A tryptophan exposed on the surface of the target, an acylphosphatase, gives this site its character: a broad aromatic face among small helical residues, beside the edge of a strand. Acylphosphatases are small enzymes that hydrolyse acyl phosphates. The binder is a nanobody. Every structure and every binding outcome described here is inferred from computed models, and nothing has been measured.

Target sequence: MREMAAIVRGRVQGVWFRGWTRETARAIGATGWVRNLPDGTVEILAHGTDAQLDQLEAALWQGPPLARVTAIESRRADTDAPLPDFSVRR

Starting nanobody: DVQLVESGGGLVQAGGSLRLSCAASGFTFSDYYMYWGRQAPGKGREWVSGISQDGERIAYASSVKGRFTISRDNAKNTLYLQMNNLKPEDTALYYCVKLSIKPGQIPRPGANLLYWGQGTQVTVSS

In silico complex, binder last:
């Protein structure tokens, strides 16, 4: 299992980004969480196979229709303790 | 069936330029976001750039911003990547990628969302 930590920049708050991410991640089969940060970015922690995380990251670049993603900074590492579901956090 | 055929790779000295092309077929090209990804030797895949259906929304990885330009020609079903000021760390196999999600769509559970080309090799010597 792999862990992806990502920061998504652009017009990404107030556009249903977190809800869309949760539903998309659940459909892909990735677990983790998504939250808004005070600087206007969105932070994601996701667990899955490299194939699942590739799909999720590509989907994040697209975003929901009202979002405008301009950058994603991400990194991956191995994990032996993947989260059980995908949630929206504060 | 989706086919993505990359070309334009090669060997180039640092500071040089290359233009990659991807010929797409088997789907309505203008309906989908398209991407370039790459994989350097001994490394995982990384996303390089993405472009929306109409070309109006474009994003780059920070490592290539200002040096690479993604574009598309929907009349020719072709995706492009202009790479300028190439560096040895840009050495990788470059992939054209289709994301099979339309705007606003939530994918079906278990669907395969990514279609990858075979890749074109870019090698930047110092």
């Amino acid at each position: 299992m792999r862990e992806m930590a990502a920061i998504v920049r652009g017009r990404v708050q107030g556009v249903w980004f977190r809800g869309w991410t949760r539903e998309t991640a659940r459909a892909i089969g990735a677990t983790g969480w998504v939250r808004n940060l005070p600087d206007g970015t969105v932070e994601i922690l996701a667990h899955g196979t490299d194939a699942q995380l590739d799909q999720l990251e590509a989907a994040l670049w697209q975003g929901p229709p009202l979002a405008r993603v301009t950058a994603i900074e991400s990194r991956r590492a191995d994990t032996d303790a993947p989260l059980p579901d995908f949630s929206v956090r504060r | 069936d989706v086919q993505l055929v990359e070309s334009g790779g090669g060997l180039v000295q640092a500071g040089g330029s290359l233009r990659l092309s991807c010929a797409a077929s088997g789907f309505t090209f203008s309906d989908y976001y398209m991407y370039w990804g790459r994989q350097a030797p001994g490394k995982g895949r990384e996303w390089v750039s993405g472009i929306s259906q109409d070309g109006e929304r474009i994003a780059y990885a920070s490592s290539v911003k200002g040096r690479f330009t993604i574009s598309r020609d929907n009349a020719k079903n072709t995706l492009y990547l202009q790479m300028n000021n190439l560096k040895p760390e840009d050495t990788a196999l470059y992939y054209c990628v289709k994301l099979s999600i339309k705007p606003g769509q939530i994918p079906r559970p278990g669907a395969n969302l990514l279609y990858w080309g075979q890749g074109t090799q870019v090698t930047v010597s110092s």

Numbering runs sequentially along each chain, so nanobody positions do not follow an antibody scheme. The tryptophan is target Trp61. In the starting model, binder Tyr35 (CDR1), Trp47 (framework) and Ala59 (CDR2) all rest against it. The long CDR3 covers the neighbouring helical residues: Leu99 lies on target Ala58 and Gln62, Ile106 on Trp20 and Glu23, Pro107 on Thr24 and Ala27, and Leu113 and Leu114 around Gln55. Each mutant below is built on the working design, which is replaced only when a mutant is predicted to be better.

The first mutant combines three CDR3 mutations, Pro103→Asp, Leu113→Gln and Leu114→Ser, and is predicted to be strongly harmful. Leu113 packs against target Ile28 and Gln55, and Leu114 against Asp54 and Gln55; their polar replacements only graze Gln55. Asp103 keeps a slight contact with Gln62 but loses the one with Pro65. A likely reason is the loss of nonpolar surface at 113 and 114, although the three mutations are not separated.

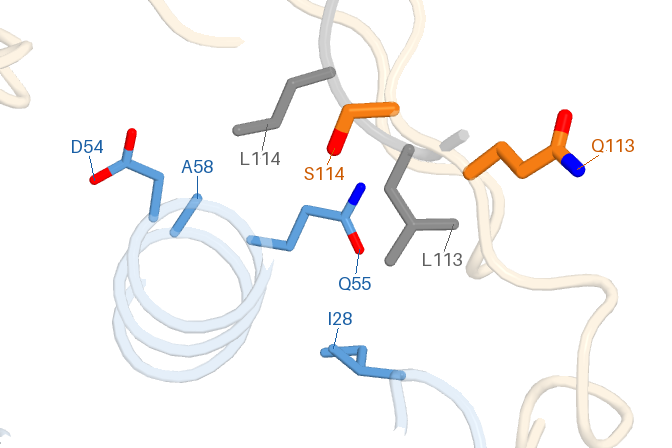
Leu113→Gln and Leu114→Ser near target Ile28, Asp54, Gln55 and Ala58, with the old side chains in gray, the new ones in orange and the target in blue. In every panel, a dashed line is a polar contact in that particular model; the text follows the consensus of the predictions, so the two can differ.

The next mutant carries Ile101→Pro, Ile106→Leu and Pro109→Thr, all in CDR3, and is a predicted loss. Leu106 still covers target Trp20 and Glu23, and Thr109 touches Ala27 as lightly as Pro109 does. The clearest change is at 101, where the backbone hydrogen bond to Gln62 disappears. Proline has no backbone N–H to offer, which may contribute.

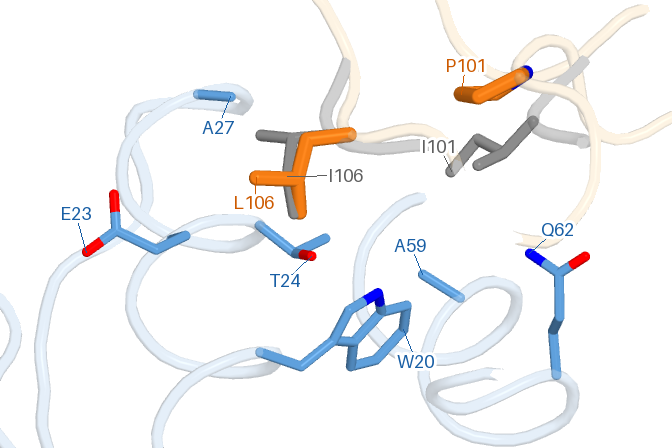
Ile101→Pro and Ile106→Leu beside target Trp20, Glu23, Ala27 and Gln62.

Gly110→Asn and Leu114→Asp, again in CDR3, together give a large predicted loss. In the working design, Gly110 forms a backbone-to-backbone hydrogen bond with target Ala27, and Leu114 packs against Asp54 and Gln55. The mutant's model no longer places the nanobody reliably, so its new contacts cannot be read. Putting Asp114 close to the target's own Asp54 probably adds repulsion between like charges.

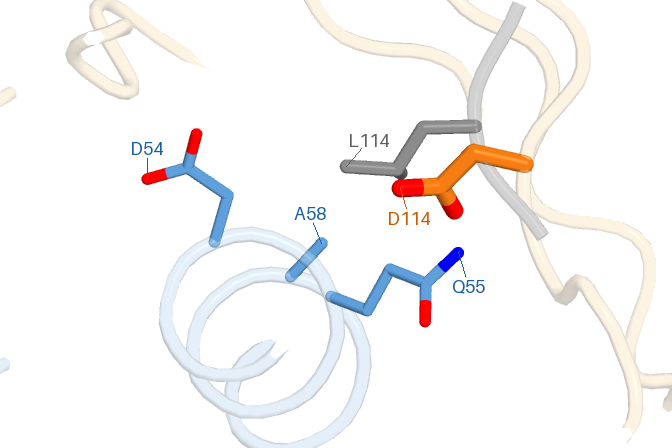
Leu114→Asp near target Asp54, Gln55 and Ala58.

Arg57→Gly in CDR2, with Asn112→Arg and Leu113→Tyr in CDR3, is predicted to be severely harmful. The Arg57 side chain hydrogen-bonds to the backbone of target Ala67, a bond glycine cannot make. Asn112 touches Gln55 only lightly, whereas Leu113 packs on Ile28 and Gln55. Here too the binding pose becomes unreliable. The missing arginine side chain is one plausible cause, but the bulkier residues at 112 and 113 could matter as much.

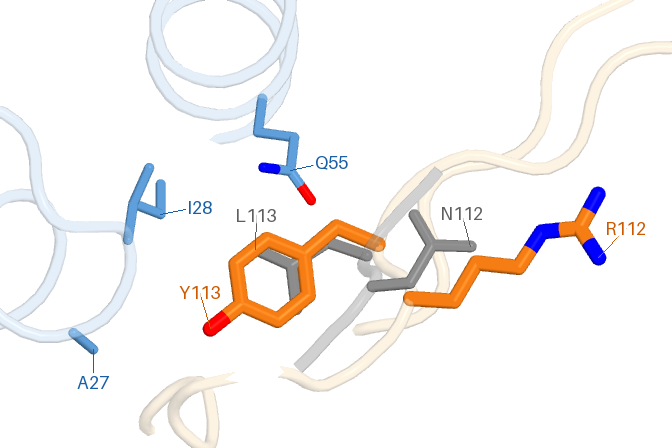
Asn112→Arg and Leu113→Tyr by target Ala27, Ile28 and Gln55.

Another triple mutant joins Tyr33→Phe (CDR1) to Leu99→Ala and Leu114→Phe (CDR3), and the predicted loss is large. Tyr33 lies against target Gln62, Leu99 against Ala58 and Gln62, and Leu114 against Asp54 and Gln55. None of these contacts can be traced in the mutant, whose placement is uncertain. Alanine at 99 offers much less nonpolar surface, which may weaken the grip on Ala58.

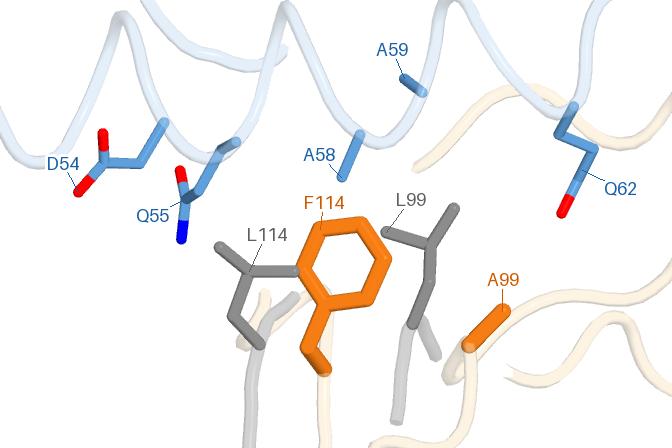
Leu99→Ala and Leu114→Phe facing target Asp54, Gln55, Ala58 and Gln62.

Ala59→Thr in CDR2, Gly104→Leu and Pro109→Ser in CDR3 make up a mutant that is predicted to be harmful. Thr59 stays on target Trp61 but leaves Thr70. Leu104 gains packing on Pro65, and Ser109 still brushes Ala27. Elsewhere, Ile106 withdraws from Trp20 and Pro107 from Thr24. The added bulk at 59 and 104 perhaps shifts the nanobody slightly, so that one new contact costs several old ones.

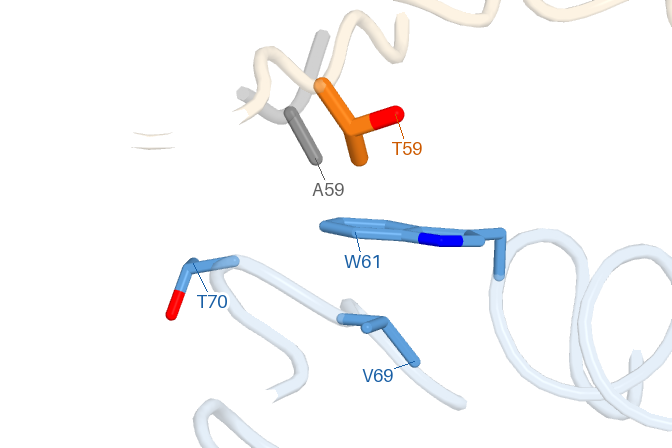
Ala59→Thr against target Trp61, Val69 and Thr70.

With Tyr33→Phe, Ile106→Ser and Pro109→Asn, the prediction is again a loss. Phe33 remains against target Gln62, and Asn109 lightly touches Arg26 as well as Ala27. Ser106, by contrast, only skims Glu23 and no longer reaches Trp20. Trp47 also leaves Trp61, and Ala59 leaves Thr70. The small, polar serine probably fills the space beside Trp20 poorly.

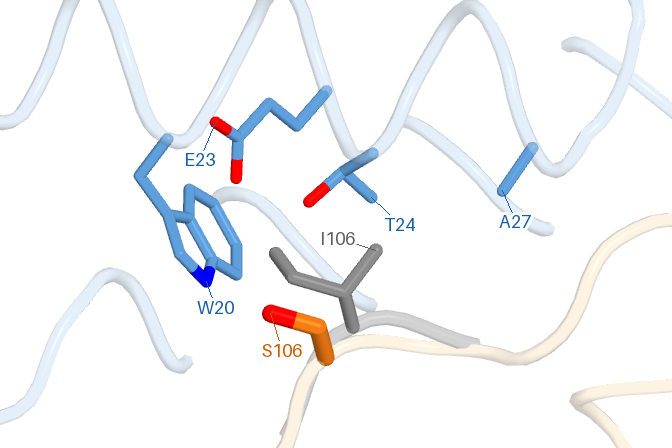
Ile106→Ser near target Trp20, Glu23, Thr24 and Ala27.

Glu56→Asp and Ala59→Gly, both in CDR2, accompany Leu114→Phe in a mutant with a large predicted loss. Glu56 makes only slight contact with target Arg68, while Ala59 packs on Trp61 and Thr70, and Leu114 on Asp54 and Gln55. The mutant has no dependable pose to compare. Since Asp56 keeps the negative charge, the cause more likely lies at 59 or 114, but the model cannot say which.

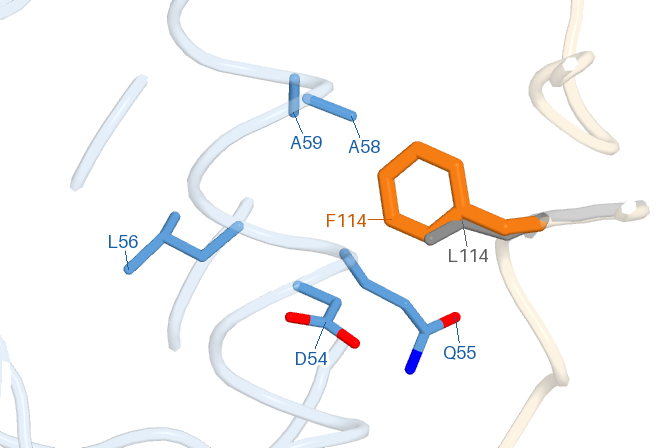
Leu114→Phe laid onto the working design's pose, with target Asp54, Gln55 and Ala58.

Three CDR3 mutations, Leu99→Tyr, Ile106→Val and Leu113→Ile, are together predicted to be harmful. Tyr99 moves from target Ala58 to Ala59 while keeping Gln62. Val106 has only slight contact with Trp20 and Glu23, and Ile113 keeps Gln55 but loses Ile28 and its backbone hydrogen bond. Framework Arg45 gains a salt bridge with Asp54, yet Tyr35 loses both its hydrogen bond to Ala58 and its packing on Trp61. The larger Tyr99 may be what disturbs this neighbourhood.

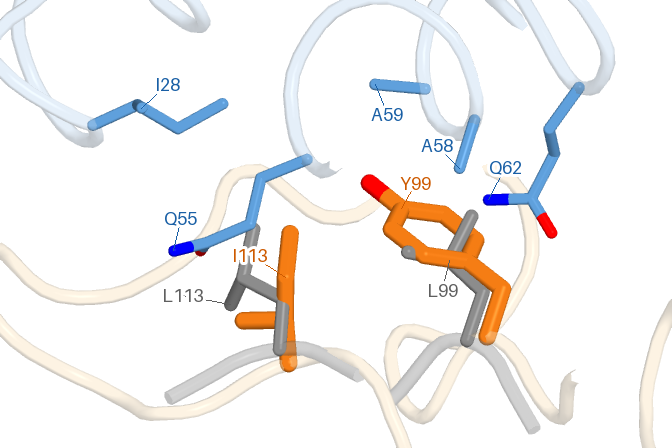
Leu99→Tyr and Leu113→Ile around target Ile28, Gln55, Ala58, Ala59 and Gln62.

The pair Ile101→Val and Ile106→Trp also brings a predicted loss. Val101 preserves the backbone hydrogen bond to target Gln62, and Trp106 still lies on Trp20 and Glu23. The only contact that goes is Leu99 on Ala58. That is thin evidence, and the contacts do not really account for the result.

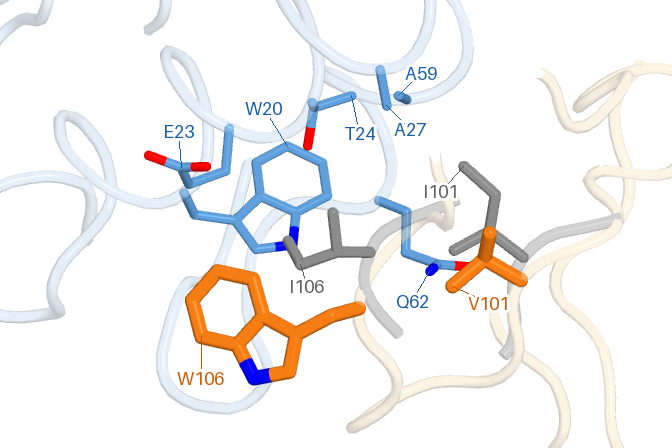
Ile101→Val and Ile106→Trp near target Trp20, Glu23, Ala27 and Gln62.

Tyr33→His, Ala59→Val and Pro107→Leu, one in each CDR, are jointly predicted to be harmful. His33 holds target Gln62, and Val59 holds Trp61 and Thr70. Leu107 keeps Ala27 but gives up Thr24. Tyr35 loses its hydrogen bond to Ala58 and its packing on Trp61, while Leu113 exchanges Ile28 for Ala59. Extra bulk at 59, close to Trp61, could be displacing Tyr35.

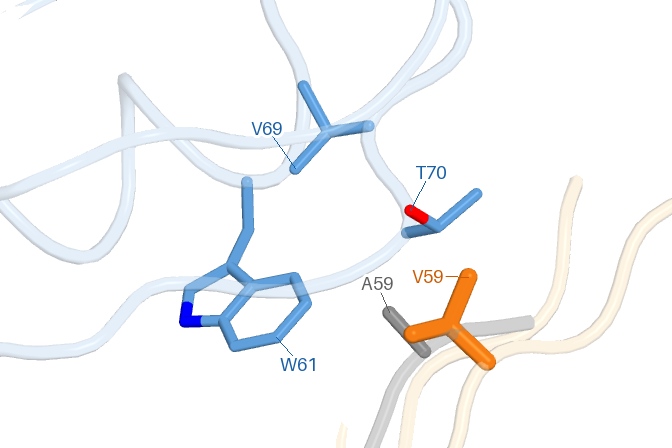
Ala59→Val against target Trp61, Val69 and Thr70.

Tyr35→Lys in CDR1 and Leu114→His in CDR3 produce a large predicted loss. Tyr35 sits centrally, packing on target Ala58 and Trp61 and hydrogen-bonding through its side chain to the backbone of Ala58. Leu114 covers Asp54 and Gln55. With both replaced, the predicted placement is no longer trustworthy. A charged lysine is probably a poor substitute for an aromatic ring against Trp61.

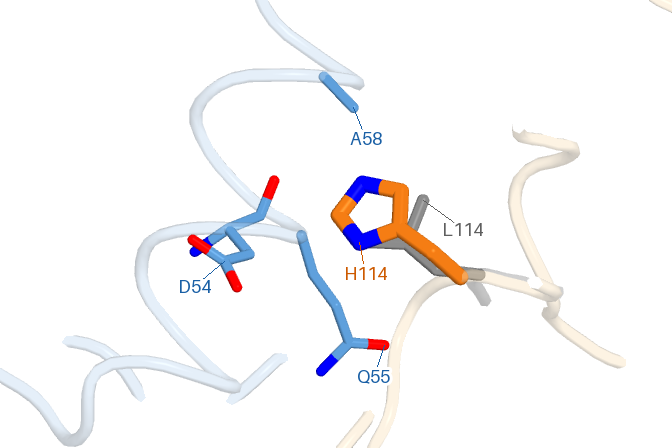
Leu114→His laid onto the working design's pose, beside target Asp54, Gln55 and Ala58.

Tyr33→Phe, Gly110→Arg and Leu113→Glu together are predicted to be harmful. Phe33 keeps its place on target Gln62. Arg110 has no lasting contact, so the backbone bond to Ala27 is gone, and Glu113 merely grazes Gln55. Leu99 also leaves Gln62, and Ile106 leaves Trp20 and Glu23. A charged glutamate presumably fits badly where leucine packs against Ile28.

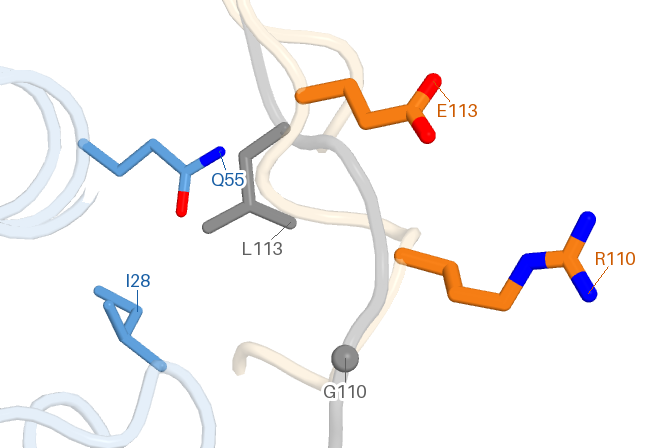
Gly110→Arg and Leu113→Glu near target Ile28 and Gln55.

Tyr35→Leu in CDR1, Arg57→Tyr in CDR2 and Ile106→Val in CDR3 are predicted to be helpful, and all three enter the working design. Leu35 gives up the hydrogen bond to target Ala58 but still packs on Ala58 and Trp61. Tyr57 trades the bond to Ala67 for packing on Arg68, and Val106 keeps Glu23 but not Trp20. Tyr33 now packs on Trp61 and hydrogen-bonds to its backbone, and Trp47 reaches Asp54. The smaller Leu35 may leave room for these neighbours, though the gain belongs to the three mutations jointly.

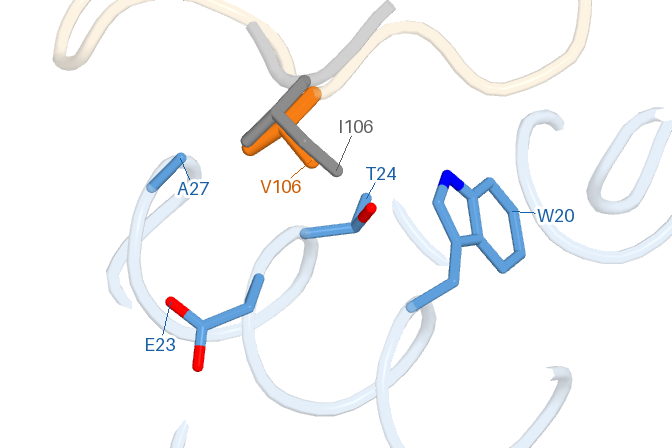
Ile106→Val beside target Trp20, Glu23, Thr24 and Ala27.

On this new background, Leu99→Tyr and Leu113→Phe in CDR3 cause a large predicted loss. Leu99 now lies on target Ala58, Ala59 and Gln62, and Leu113 packs on Ile28 and Gln55 with a backbone hydrogen bond to Gln55. The mutant's pose is too uncertain to show what replaces them. Both new side chains are nonpolar or partly so, which points to size rather than polarity as the likelier problem.

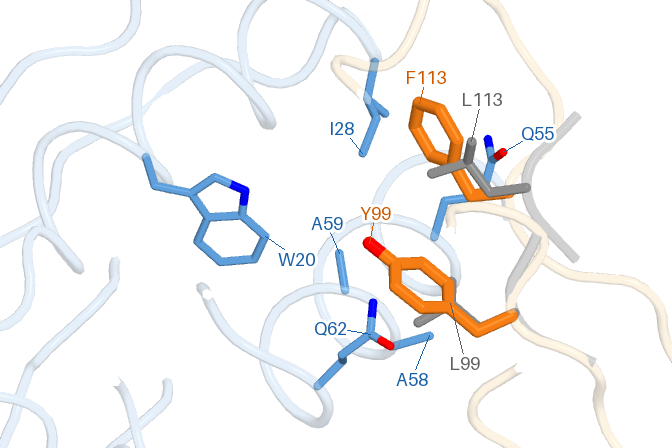
Leu99→Tyr and Leu113→Phe laid onto the working design's pose, with target Ile28, Gln55, Ala58 and Gln62.

Lys102→Arg and Val106→Ile, both in CDR3, are a predicted gain and are carried forward. Lys102 has only a light contact with target Gln62, whereas Arg102 forms a backbone hydrogen bond to it. Ile106, the residue present at the start, packs on Glu23 just as Val106 does. The new bond is the visible difference, so it may account for the improvement, but the two mutations are not tested apart.

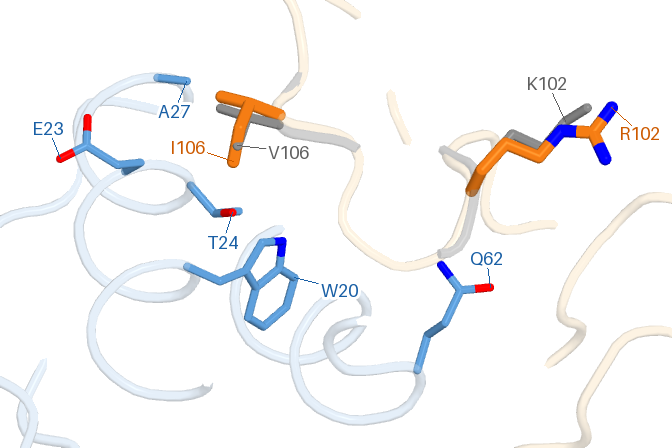
Lys102→Arg and Val106→Ile near target Trp20, Glu23, Thr24 and Gln62.

Pro103→Asn, Ile106→Asn and Ala111→Thr, all in CDR3, are predicted to be harmless, neither improving nor weakening the design, which therefore stays as it is. Asn106 keeps target Glu23 and adds hydrogen bonds to Thr24 and to the backbone of Trp20. Asn103 loses Gln62 and only grazes Pro65, while Thr111 touches Gln55 as slightly as Ala111. Leu99 also gains Ala59. The new polar contacts perhaps offset the packing lost at 103.

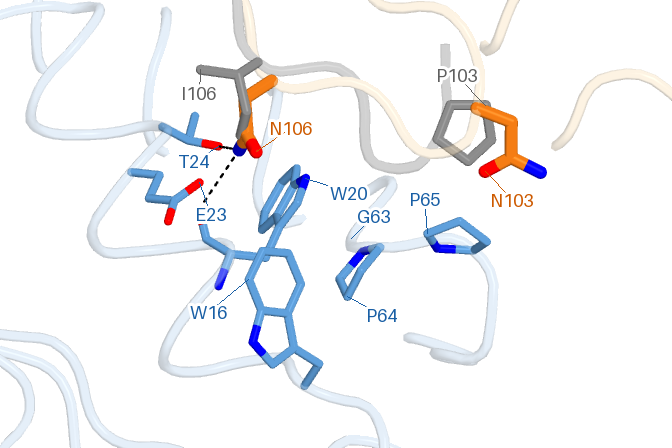
Pro103→Asn and Ile106→Asn by target Trp20, Glu23, Thr24 and Pro65.

Leu35→Tyr, which restores the original CDR1 residue, comes with Ile101→Leu, and the predicted loss is large. Tyr35 regains its hydrogen bond to target Ala58 and still packs on Ala58 and Trp61; Leu101 keeps the backbone bond to Gln62, and Gly110 bonds to Ala27 again. Yet Tyr33 loses both its contacts with Trp61, and Trp47 leaves that residue too. The bulkier tyrosine may crowd its neighbours away from Trp61.

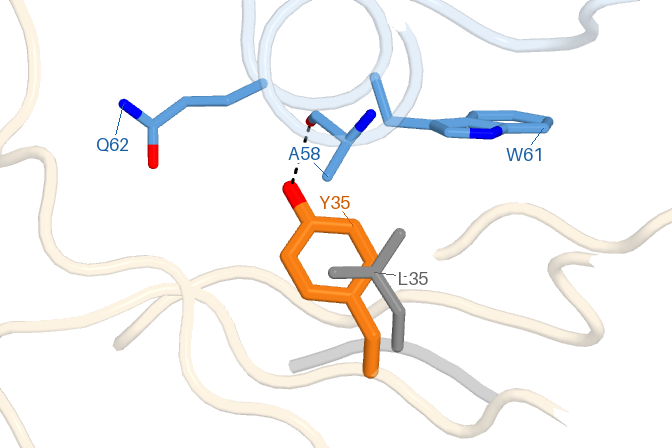
Leu35→Tyr facing target Ala58, Trp61 and Gln62.

Gly50→Glu in CDR2, with Arg102→Asp and Gly104→Glu in CDR3, is predicted to be severely harmful. Gly50 lies lightly against target Trp61, Arg102 holds Gln62 through its backbone, and Gly104 brushes Trp20, Gly63, Pro64 and Pro65. The mutant has no reliable pose. Placing charged side chains where small glycines meet largely nonpolar surface is a probable cause, but the three mutations remain entangled.

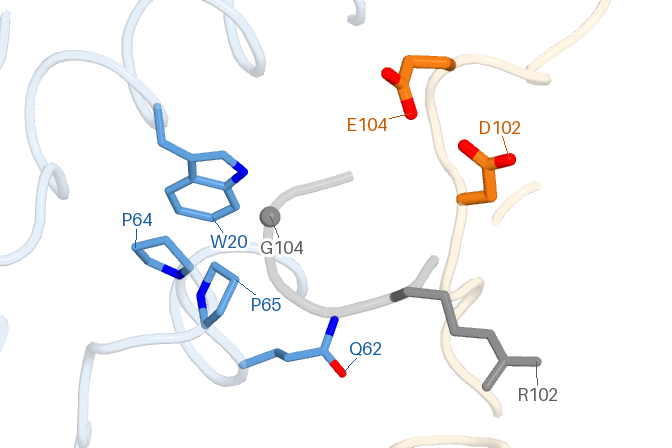
Arg102→Asp and Gly104→Glu laid onto the working design's pose, near target Trp20, Gln62, Pro64 and Pro65.

The best design overall is therefore the one completed by Lys102→Arg and Val106→Ile. It differs from the start by Tyr35→Leu, Arg57→Tyr and Lys102→Arg, is predicted to bind far better than the start, and has a confidently modelled interface.

Final nanobody: DVQLVESGGGLVQAGGSLRLSCAASGFTFSDYYMLWGRQAPGKGREWVSGISQDGEYIAYASSVKGRFTISRDNAKNTLYLQMNNLKPEDTALYYCVKLSIRPGQIPRPGANLLYWGQGTQVTVSS

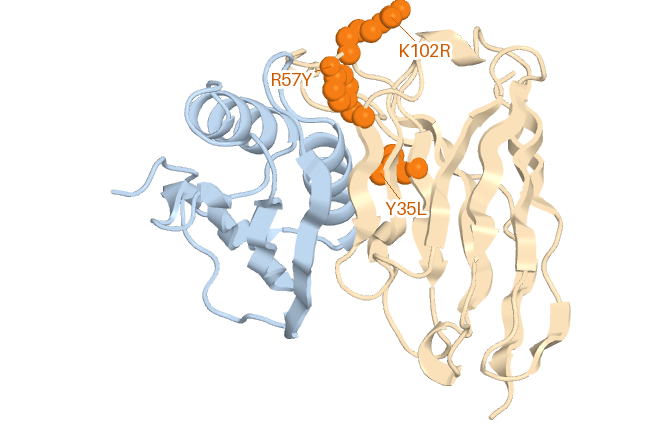
The whole final complex, with the target in pale blue, the nanobody in pale orange and the side chains that differ from the start as orange spheres.

What this target appears to want is a nonpolar surface closely fitted around Trp61 and the helical residues beside it. The predictions favor Leu35, with Tyr33, Trp47 and Ala59 gathered around Trp61. Lysine at 35 appears only in a losing mutant, and so does the return to tyrosine, despite its extra hydrogen bond. At 59, glycine, threonine and valine all accompany losses, so small alanine looks the safest choice.

Along CDR3, leucine is favored at 99, 113 and 114. Every replacement tried there, whether polar, charged, aromatic or merely reshaped, belongs to a losing mutant, although always in company. Position 106 is more forgiving: isoleucine and valine both occur in improved designs, and asparagine in a harmless mutant, while serine appears only in a loss. Near Gln62, the backbone bonds of residues 101 and 102 seem worth keeping, with arginine favored at 102; even so, valine and leucine at 101 keep their bond in mutants that lose. Tyrosine at 57, resting on Arg68, is part of a gain, whereas glycine there is part of a loss.

The predictions advise against acidic side chains at 50, 102, 104, 113 and 114, and against assuming that one more hydrogen bond repays disturbed packing around Trp61. Because every mutant combines mutations, these remain preferences to test one at a time, not established rules.